Designing a nanobody against cytochrome c oxidase assembly factor 6 homolog

This largely helical site mixes oily and aromatic side chains with acidic and basic ones. A binder has to shield the first kind from water without burying the second kind unpaired. The target is cytochrome c oxidase assembly factor 6 homolog from Rhabditomorpha, possibly just one domain of it. All structures and binding outcomes here are computed predictions, not laboratory measurements.

Target sequence: MSQPEPSLKSERRKCYEARDKYVDCIDKFLAQGKNEQEAEKACRAERKEFNGDCPTSWVNHFIRKYQFERYKKTLAEQGVNIADKNALSE

Starting nanobody: EVQLVESGGGLVQPGGSLRLSCAASGFTSSDRIMAWFRQAPGKEREFVAESFRNGYISYGASVVGRFTMSRDDSKNTVYLQMNSLRAEDTAVYYCAAPKFLGVVSLKLYWGQGTLVTVSS

Modelled complex:
């Protein structure tokens, strides 16, 4: 069963804000040297808000996008050319 | 068990077009990201395009406006339509798909690659 897309501007803003809080939380703890499991545990409240404020399909998409974008940045640090794709992304 | 097989590479003139295909097998999940990368002789691998299951697609800056990625989920296949080809597009083109291992960790599965040569 798929959830409908949020139709209200305020609902979309709420979802995007919860998304950003979650990914920023994960980034913060990883930057402090925590491993992935520690970061996930530390950001459980943010994940719960994200799950609640966004349709499930959007949560899944945003998490996969975050993961893959982060991976591409590590490739760029190793010399892989990732440059200038951001003009096309959401 | 995951296999990615590219096809459609070849020799083409500048300004020409070519369509690459990548057939995927061995996946057990319906939520897949598929991507194209390329590597020119003597250069580092370069991101070309990515497609998410929900229809989101993005492109590397060097190919935006010239290349179009699409997917046919009924055939587990993605395509790269390359138009207005230039000599600098000469490269081995690789299909890739991630396996997600954790919150941020992943491993890319790679095809063998297909050679595109744009000769002047």
């Amino acid at each position: 069963m798929s959830q409908p897309e949020p139709s209200l501007k305020s609902e979309r803003r709420k979802c995007y804000e919860a998304r950003d809080k979650y990914v920023d939380c994960i980034d913060k703890f990883l930057a402090q040297g925590k491993n992935e499991q520690e970061a996930e545990k530390a950001c459980r409240a943010e994940r719960k808000e994200f799950n609640g404020d966004c349709p499930t399909s959007w949560v899944n998409h945003f998490i996969r996008k975050y993961q893959f974008e982060r991976y591409k940045k590590t490739l760029a640090e190793q010399g892989v050319n990732i440059a200038d794709k951001n003009a096309l992304s959401e | 068990e995951v296999q990615l097989v590219e096809s459609g590479g070849g020799l083409v003139q500048p300004g020409g077009s070519l369509r690459l295909s990548c057939a995927a097998s061995g996946f057990t999940s319906s939520d897949r990201i598929m991507a194209w990368f390329r590597q020119a002789p003597g250069k580092e691998r370069e991101f070309v395009a990515e497609s998410f299951r929900n229809g989101y697609i993005s492109y590397g800056a060097s190919v935006v406006g010239r290349f179009t990625m699409s997917r046919d989920d009924s055939k587990n296949t993605v395509y790269l339509q390359m138009n207005s080809l230039r000599a600098e597009d000469t490269a081995v083109y690789y299909c890739a798909a991630p396996k997600f291992l954790g919150v941020v960790s992943l491993k890319l599965y790679w095809g063998q690659g297909t050679l595109v040569t744009v000769s002047s």

Numbering runs sequentially along each chain rather than following an antibody scheme. Every replacement is made in the binder, whose variable loops are CDR1, CDR2 and CDR3, and each variant is built from and compared with the best design so far.

Aspartate 31, in CDR1, has no steady contact with the target. Does changing aspartate 31 to tyrosine disrupt association?

Result: No, predicted association improves, and the replacement is kept. The tyrosine makes no steady contact either, so the contacts do not explain the gain.

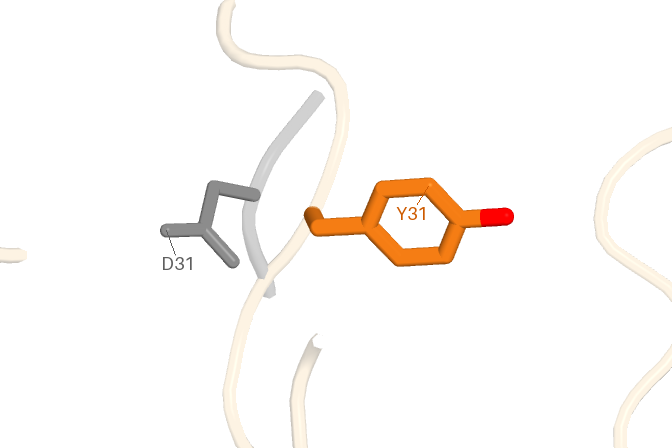
Aspartate 31 to tyrosine, with the old binder laid onto the new pose and no target residue near enough to draw; close-ups show old side chains gray, new ones orange and target residues blue. Here and below, any dashes link polar atoms that lie close in one sampled model; the discussion ignores those that don't recur across predictions.

Asparagine 54, in CDR2, grazes target Glu90. Valine 103, in CDR3, packs against target Tyr22, Ile63 and Tyr66, and its backbone hydrogen-bonds to Glu40. How would changing asparagine 54 to lysine and valine 103 to serine affect the interaction?

Result: It is predicted to weaken greatly, with no reliable pose. A small polar serine probably suits that oily patch poorly, though the lysine may share the blame.

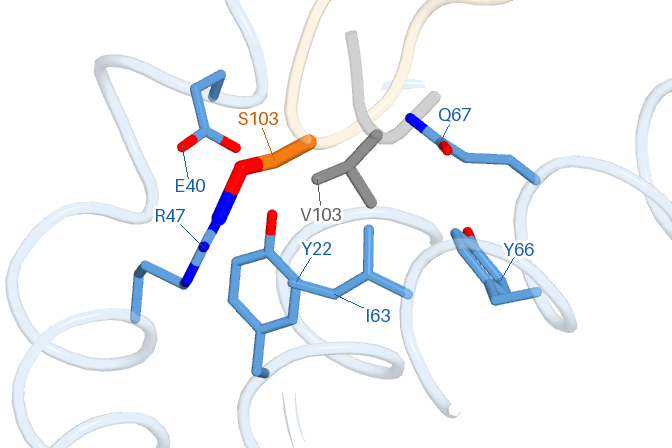
Valine 103 to serine, with target Tyr22, Glu40, Ile63 and Tyr66.

Leucine 108, in CDR3, rests on target Tyr71, Thr74 and Leu75. True or false: changing leucine 108 to methionine strengthens binding.

Result: False; predicted binding is far weaker, and no convincing complex emerges. Methionine is also hydrophobic, so leucine's branched, less flexible shape may be what this surface needs.

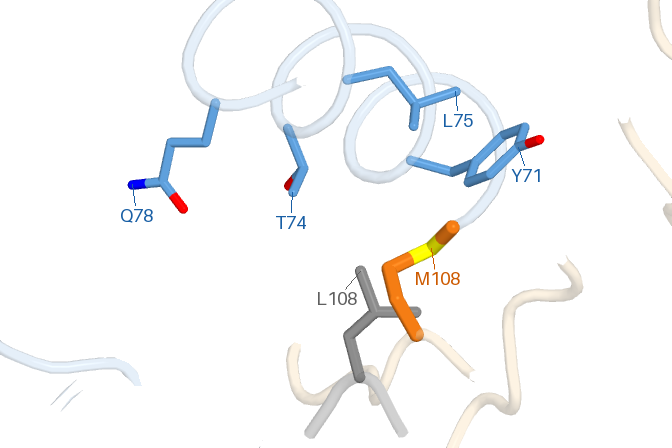
Leucine 108 to methionine, with target Tyr71, Thr74, Leu75 and Gln78.

Serine 58, in CDR2, only brushes target Leu88. Is the serine 58 to histidine variant better, worse or the same?

Result: Worse, by prediction. Histidine finds no steady partner. Binder Phe47 gains packing on target Ile82, but the framework loses backbone hydrogen bonds to target Asn81 and Asp84, suggesting that the bulkier ring displaces this stretch of the target.

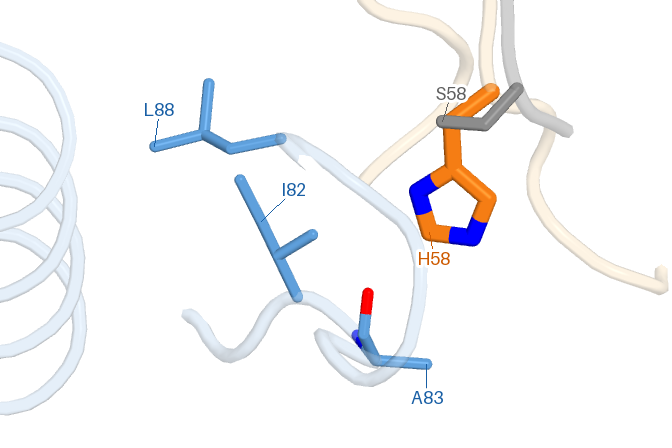
Serine 58 to histidine, with target Ile82, Ala83 and Leu88.

Phenylalanine 52, in CDR2, packs on target Phe68 and Glu90, while serine 105, in CDR3, hydrogen-bonds through its backbone to target Glu40. After changing phenylalanine 52 to threonine and serine 105 to threonine, does the binder hold more or less avidly?

Result: More avidly, the prediction suggests, and both replacements are kept. Binder Thr52 still touches target Glu90, and binder Glu50 now packs on target Phe68. Binder Thr105 hydrogen-bonds to target Glu36 through both backbone and side chain, which may anchor the loop, but neither replacement is tested alone.

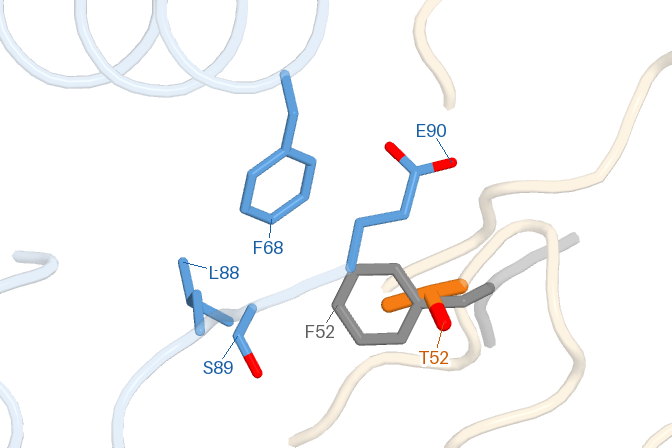
Phenylalanine 52 to threonine, with target Phe68, Leu88 and Glu90.

Arginine 53, in CDR2, hydrogen-bonds to target Gln67 and packs on Glu90 and the like-charged Arg64. Does changing arginine 53 to threonine disrupt association?

Result: Yes, predicted association is weaker. Threonine makes no steady contact, so arginine's reach and hydrogen bonding apparently outweigh any repulsion.

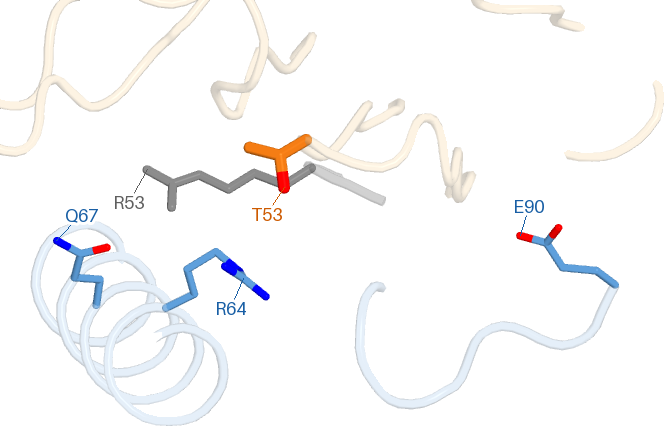
Arginine 53 to threonine, with target Arg64, Gln67 and Glu90.

Serine 58 lightly touches target Leu88. Valine 104, in CDR3, packs on target Leu30 and Glu36, with a backbone hydrogen bond to the latter. How would changing serine 58 to glutamate and valine 104 to leucine affect the interaction?

Result: It is expected to weaken. The glutamate packs on target Leu88, and the leucine moves to target Ile26, Glu40 and Tyr66, giving up the bond to Glu36. Packing on target Arg64, Phe68 and Tyr71 also suffers. The new contacts may unseat the binder, and either replacement could be responsible.

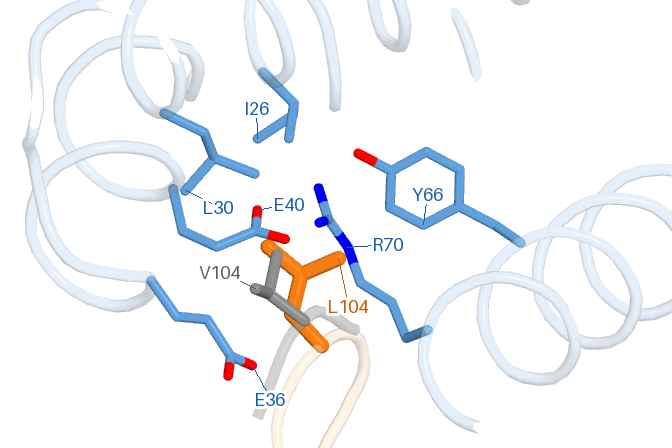
Valine 104 to leucine, with target Ile26, Leu30, Glu36, Glu40 and Tyr66.

Glutamate 50, in CDR2, packs on target Phe68 and hydrogen-bonds to Tyr71, the ring on which proline 98 of CDR3 rests. True or false: changing glutamate 50 to tyrosine and proline 98 to glycine strengthens binding.

Result: False; modelled binding falls sharply, with no dependable pose. Tyrosine may crowd the target's rings and glycine may loosen the loop, but the effects cannot be separated.

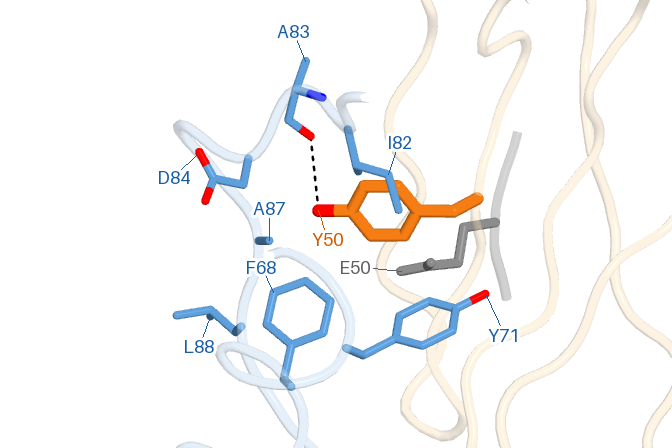
Glutamate 50 to tyrosine, with target Phe68, Tyr71, Asp84 and Leu88.

Glycine 102, in CDR3, makes a backbone hydrogen bond to target Gln67. Is the glycine 102 to asparagine variant better, worse or the same?

Result: Far worse, as modelled. The bond survives, but the loop's contacts rearrange: binder Val103 trades target Glu36 and Tyr66 for Tyr22 and Gln67, and binder Phe100 leaves target Tyr71. The loop may need glycine's small size or backbone freedom.

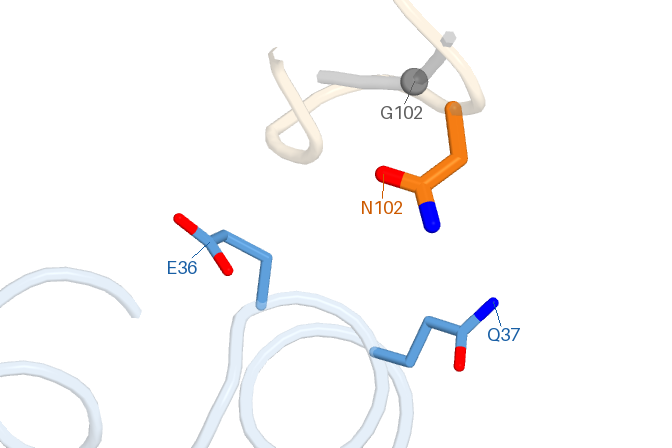
Glycine 102 to asparagine, with target Glu36 and Gln37.

Tyrosine 56, in CDR2, has no steady target contact, while leucine 108 covers target Tyr71, Thr74 and Leu75. After changing tyrosine 56 to glutamine and leucine 108 to glutamine, does the binder hold more or less avidly?

Result: Much less avidly, the prediction indicates. The pose shifts, and binder Gln56 still has no partner. Binder Gln108 packs on and hydrogen-bonds to target Tyr71 but leaves Thr74 and Leu75. As with methionine, losing leucine's fit is a likely cause, though position 56 may contribute.

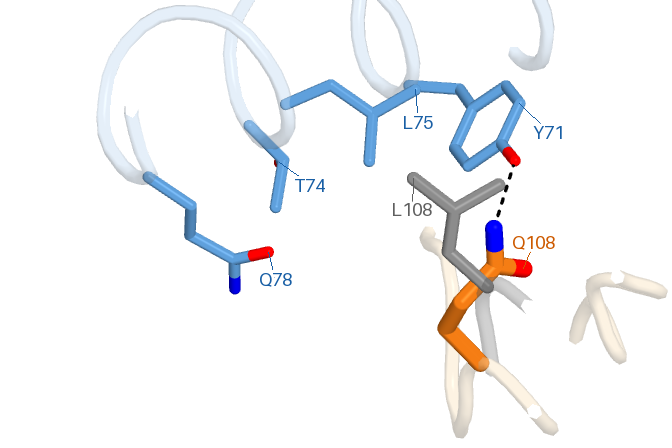
Leucine 108 to glutamine, with target Tyr71, Thr74, Leu75 and Gln78.

Valine 103 packs on target Ile63 and Tyr66, valine 104 packs on target Leu30 and Glu36, and both backbones hydrogen-bond to Glu36. Does changing valine 103 to isoleucine and valine 104 to arginine disrupt association?

Result: No, predicted association is stronger, and both replacements are kept. The isoleucine extends its packing to target Val23 and Ile26. The arginine forms a salt bridge with target Asp27 while still lying against Leu30, and both backbone bonds persist. Fuller hydrophobic packing and charge pairing are each plausible sources of the gain.

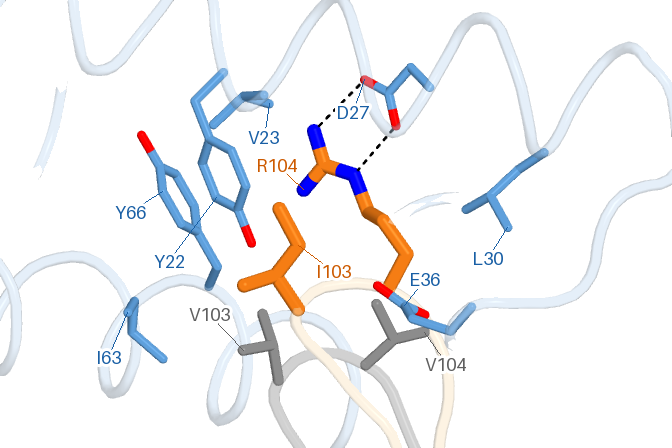
Valine 103 to isoleucine and valine 104 to arginine, with target Val23, Asp27, Leu30, Glu36, Ile63 and Tyr66.

Phenylalanine 100, in CDR3, packs on target Gln67 and Tyr71, and the backbone of glycine 102 bonds to that same glutamine. How would changing phenylalanine 100 to isoleucine and glycine 102 to phenylalanine affect the interaction?

Result: It is predicted to weaken severely, and the pose becomes uncertain. Removing a packed ring and adding bulk at the glycine could each be damaging.

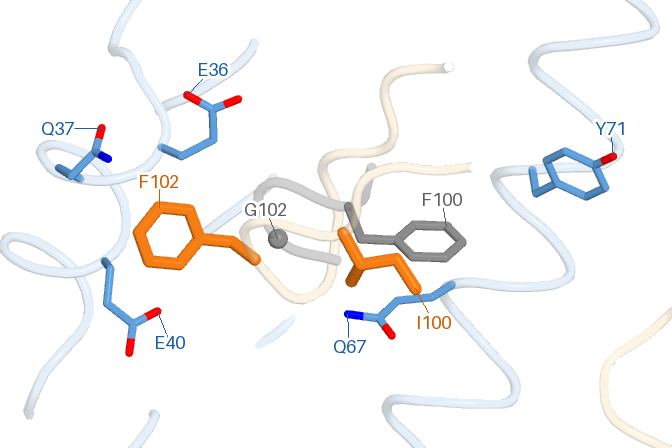
Phenylalanine 100 to isoleucine and glycine 102 to phenylalanine, with target Glu36, Gln37, Gln67 and Tyr71.

Glycine 102 has no side chain and meets target Gln67 through its backbone. True or false: changing glycine 102 to alanine strengthens binding.

Result: False; computed binding is far weaker. Alanine touches target Glu36 and loses the bond to Gln67. Asparagine keeps that bond and also fares badly, so the likelier problem is having any side chain here.

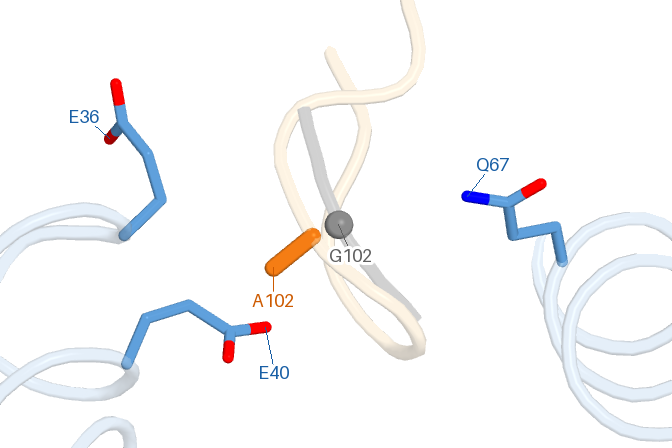
Glycine 102 to alanine, with target Glu36, Glu40 and Gln67.

Arginine 53 now packs on target Arg64 and hydrogen-bonds to its backbone. Leucine 106, in CDR3, lies against target Arg70, Tyr71 and Thr74. Is the variant with arginine 53 to histidine and leucine 106 to asparagine better, worse or the same?

Result: Far worse in the prediction, which yields no trustworthy pose. Histidine lacks arginine's reach and asparagine lacks leucine's oily surface, so either may be at fault.

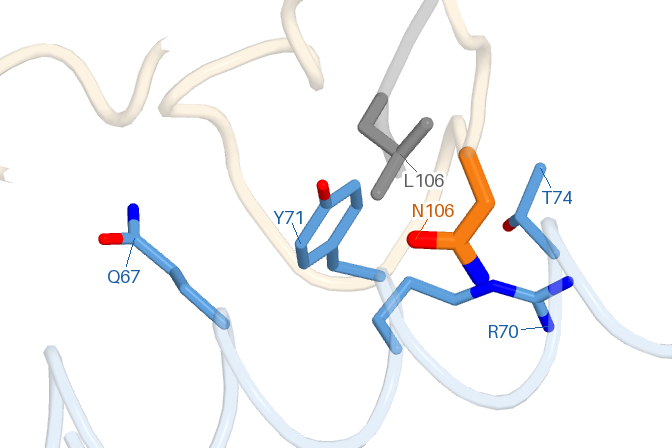
Leucine 106 to asparagine, laid onto the earlier design's pose, with target Gln67, Arg70, Tyr71 and Thr74.

Glycine 102 bonds to target Gln67, and leucine 106 packs on target Arg70, Tyr71 and Thr74. After changing glycine 102 to alanine and leucine 106 to phenylalanine, does the binder hold more or less avidly?

Result: Far less avidly, as computed. Both positions keep their partners and alanine adds target Glu36, but the pose shifts and the framework loses contacts with target Asn81 and Lys85. Alanine alone causes a large predicted loss, so this says little about the phenylalanine.

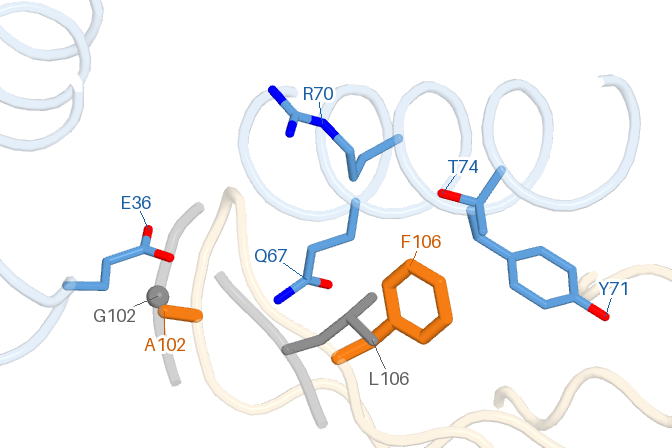
Glycine 102 to alanine and leucine 106 to phenylalanine, with target Glu36, Gln67, Arg70, Tyr71 and Thr74.

The ring of phenylalanine 100 lies against target Gln67 and Tyr71. Does changing phenylalanine 100 to threonine disrupt association?

Result: Yes, predicted association is badly disrupted, with no credible pose. Threonine is probably too small and polar to stand in for the ring.

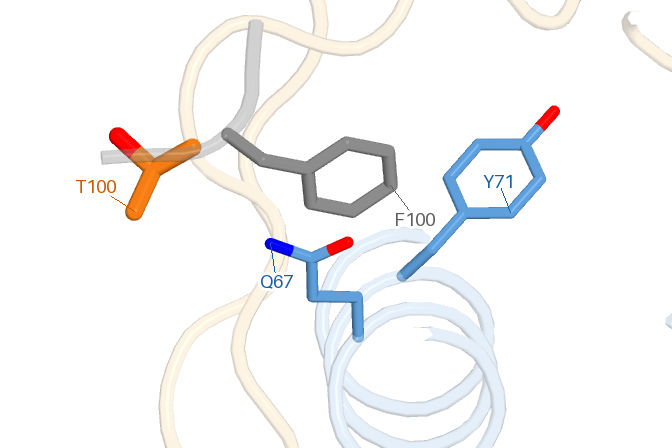
Phenylalanine 100 to threonine, laid onto the earlier design's pose, with target Gln67 and Tyr71.

Glutamine is longer than threonine and can hydrogen-bond. How would changing phenylalanine 100 to glutamine, beside target Gln67 and Tyr71, affect the interaction?

Result: It is expected to weaken greatly, again without a reliable pose. Length and polarity seem no substitute for a broad, flat, hydrophobic face.

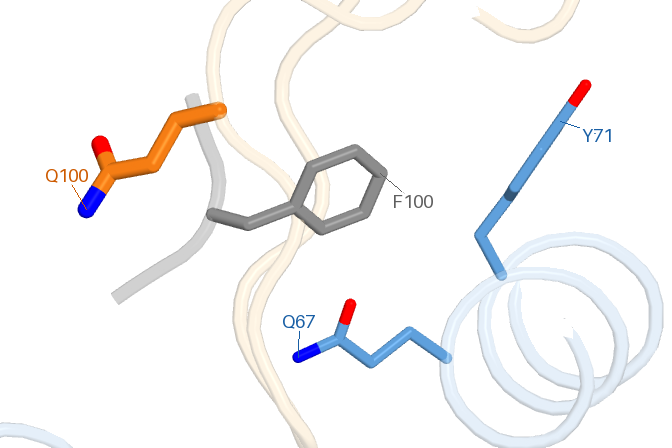
Phenylalanine 100 to glutamine, with target Gln67 and Tyr71.

Arginine 53 lies against target Arg64, and phenylalanine 100 spans target Gln67 and Tyr71. True or false: changing arginine 53 to glycine and phenylalanine 100 to leucine strengthens binding.

Result: False; predicted binding drops steeply. The glycine makes no steady contact, the leucine retains only target Gln67, and binder Gly102 loses its bond to that residue. This fits a need for both arginine's reach and an aromatic ring, without isolating either.

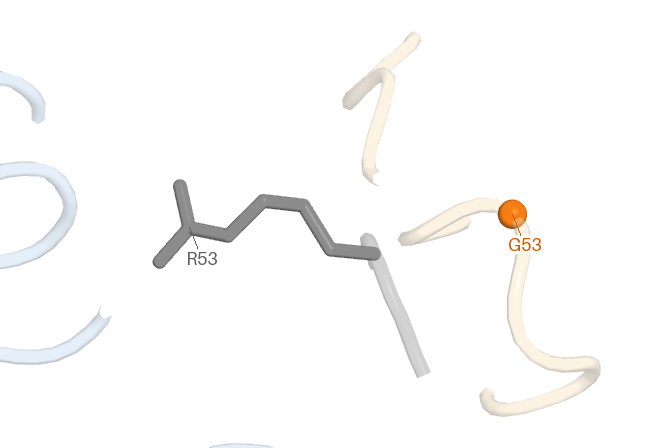
Arginine 53 to glycine, with the old binder laid onto the new pose and no target residue near enough to draw.

Alanine 35, in CDR1, barely reaches target Tyr71, and asparagine 54 grazes target Glu90. Is the variant with alanine 35 to aspartate and asparagine 54 to serine better, worse or the same?

Result: About the same by prediction, so neither replacement is kept. The aspartate packs on and hydrogen-bonds to target Tyr71 and forms a salt bridge with Lys85, while the serine packs on target Glu90. The cost of stripping water from a carboxylate may offset the new bonds.

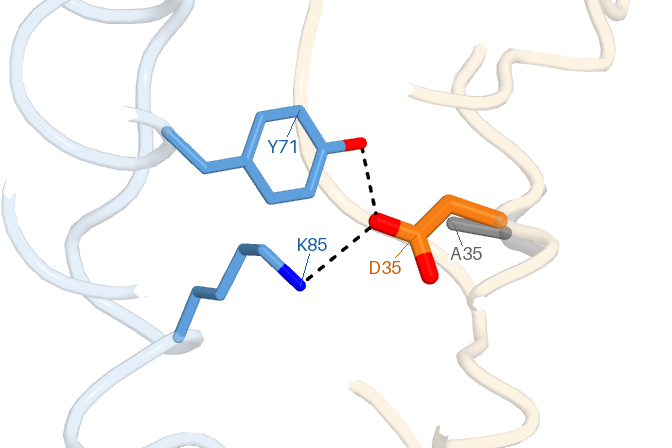
Alanine 35 to aspartate, with target Tyr71 and Lys85.

The best design overall carries aspartate 31 to tyrosine, phenylalanine 52 to threonine, valine 103 to isoleucine, valine 104 to arginine and serine 105 to threonine. It is predicted to bind far better than the starting nanobody, with a confidently modelled interface.

Final sequence: EVQLVESGGGLVQPGGSLRLSCAASGFTSSYRIMAWFRQAPGKEREFVAESTRNGYISYGASVVGRFTMSRDDSKNTVYLQMNSLRAEDTAVYYCAAPKFLGIRTLKLYWGQGTLVTVSS

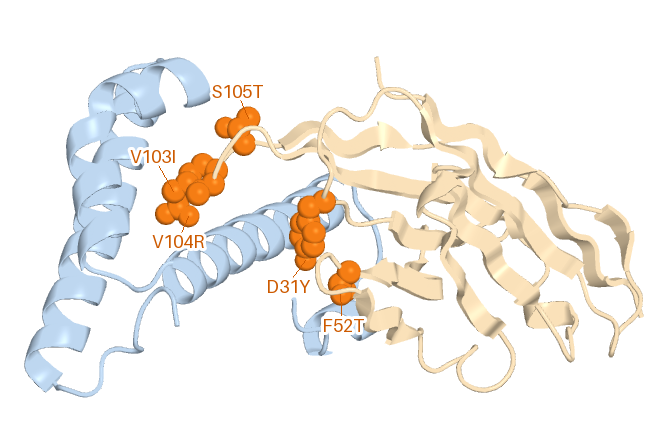
The final complex, with the target pale blue, the binder pale orange and the side chains that differ from the start as orange spheres.

The predictions favor a binder whose CDR3 carries much of the interface. They favor phenylalanine at binder position 100 against target Gln67 and Tyr71, glycine at 102, and leucine at 108 on target Tyr71, Thr74 and Leu75. With less certainty, because the evidence comes from paired replacements, they favor a branched hydrophobe at 103 against target Val23, Ile26, Ile63 and Tyr66, arginine at 104 for target Asp27, threonine at 105 for target Glu36, and leucine at 106 beside target Arg70.

Outside that loop, the predictions favor a long arginine at binder position 53, a small residue at 58, and intact framework backbone bonds to target Asn81 and Asp84. They count against a side chain at 102, loss of the ring at 100, polar residues on the hydrophobic patches, and new contacts that come at the expense of these anchors.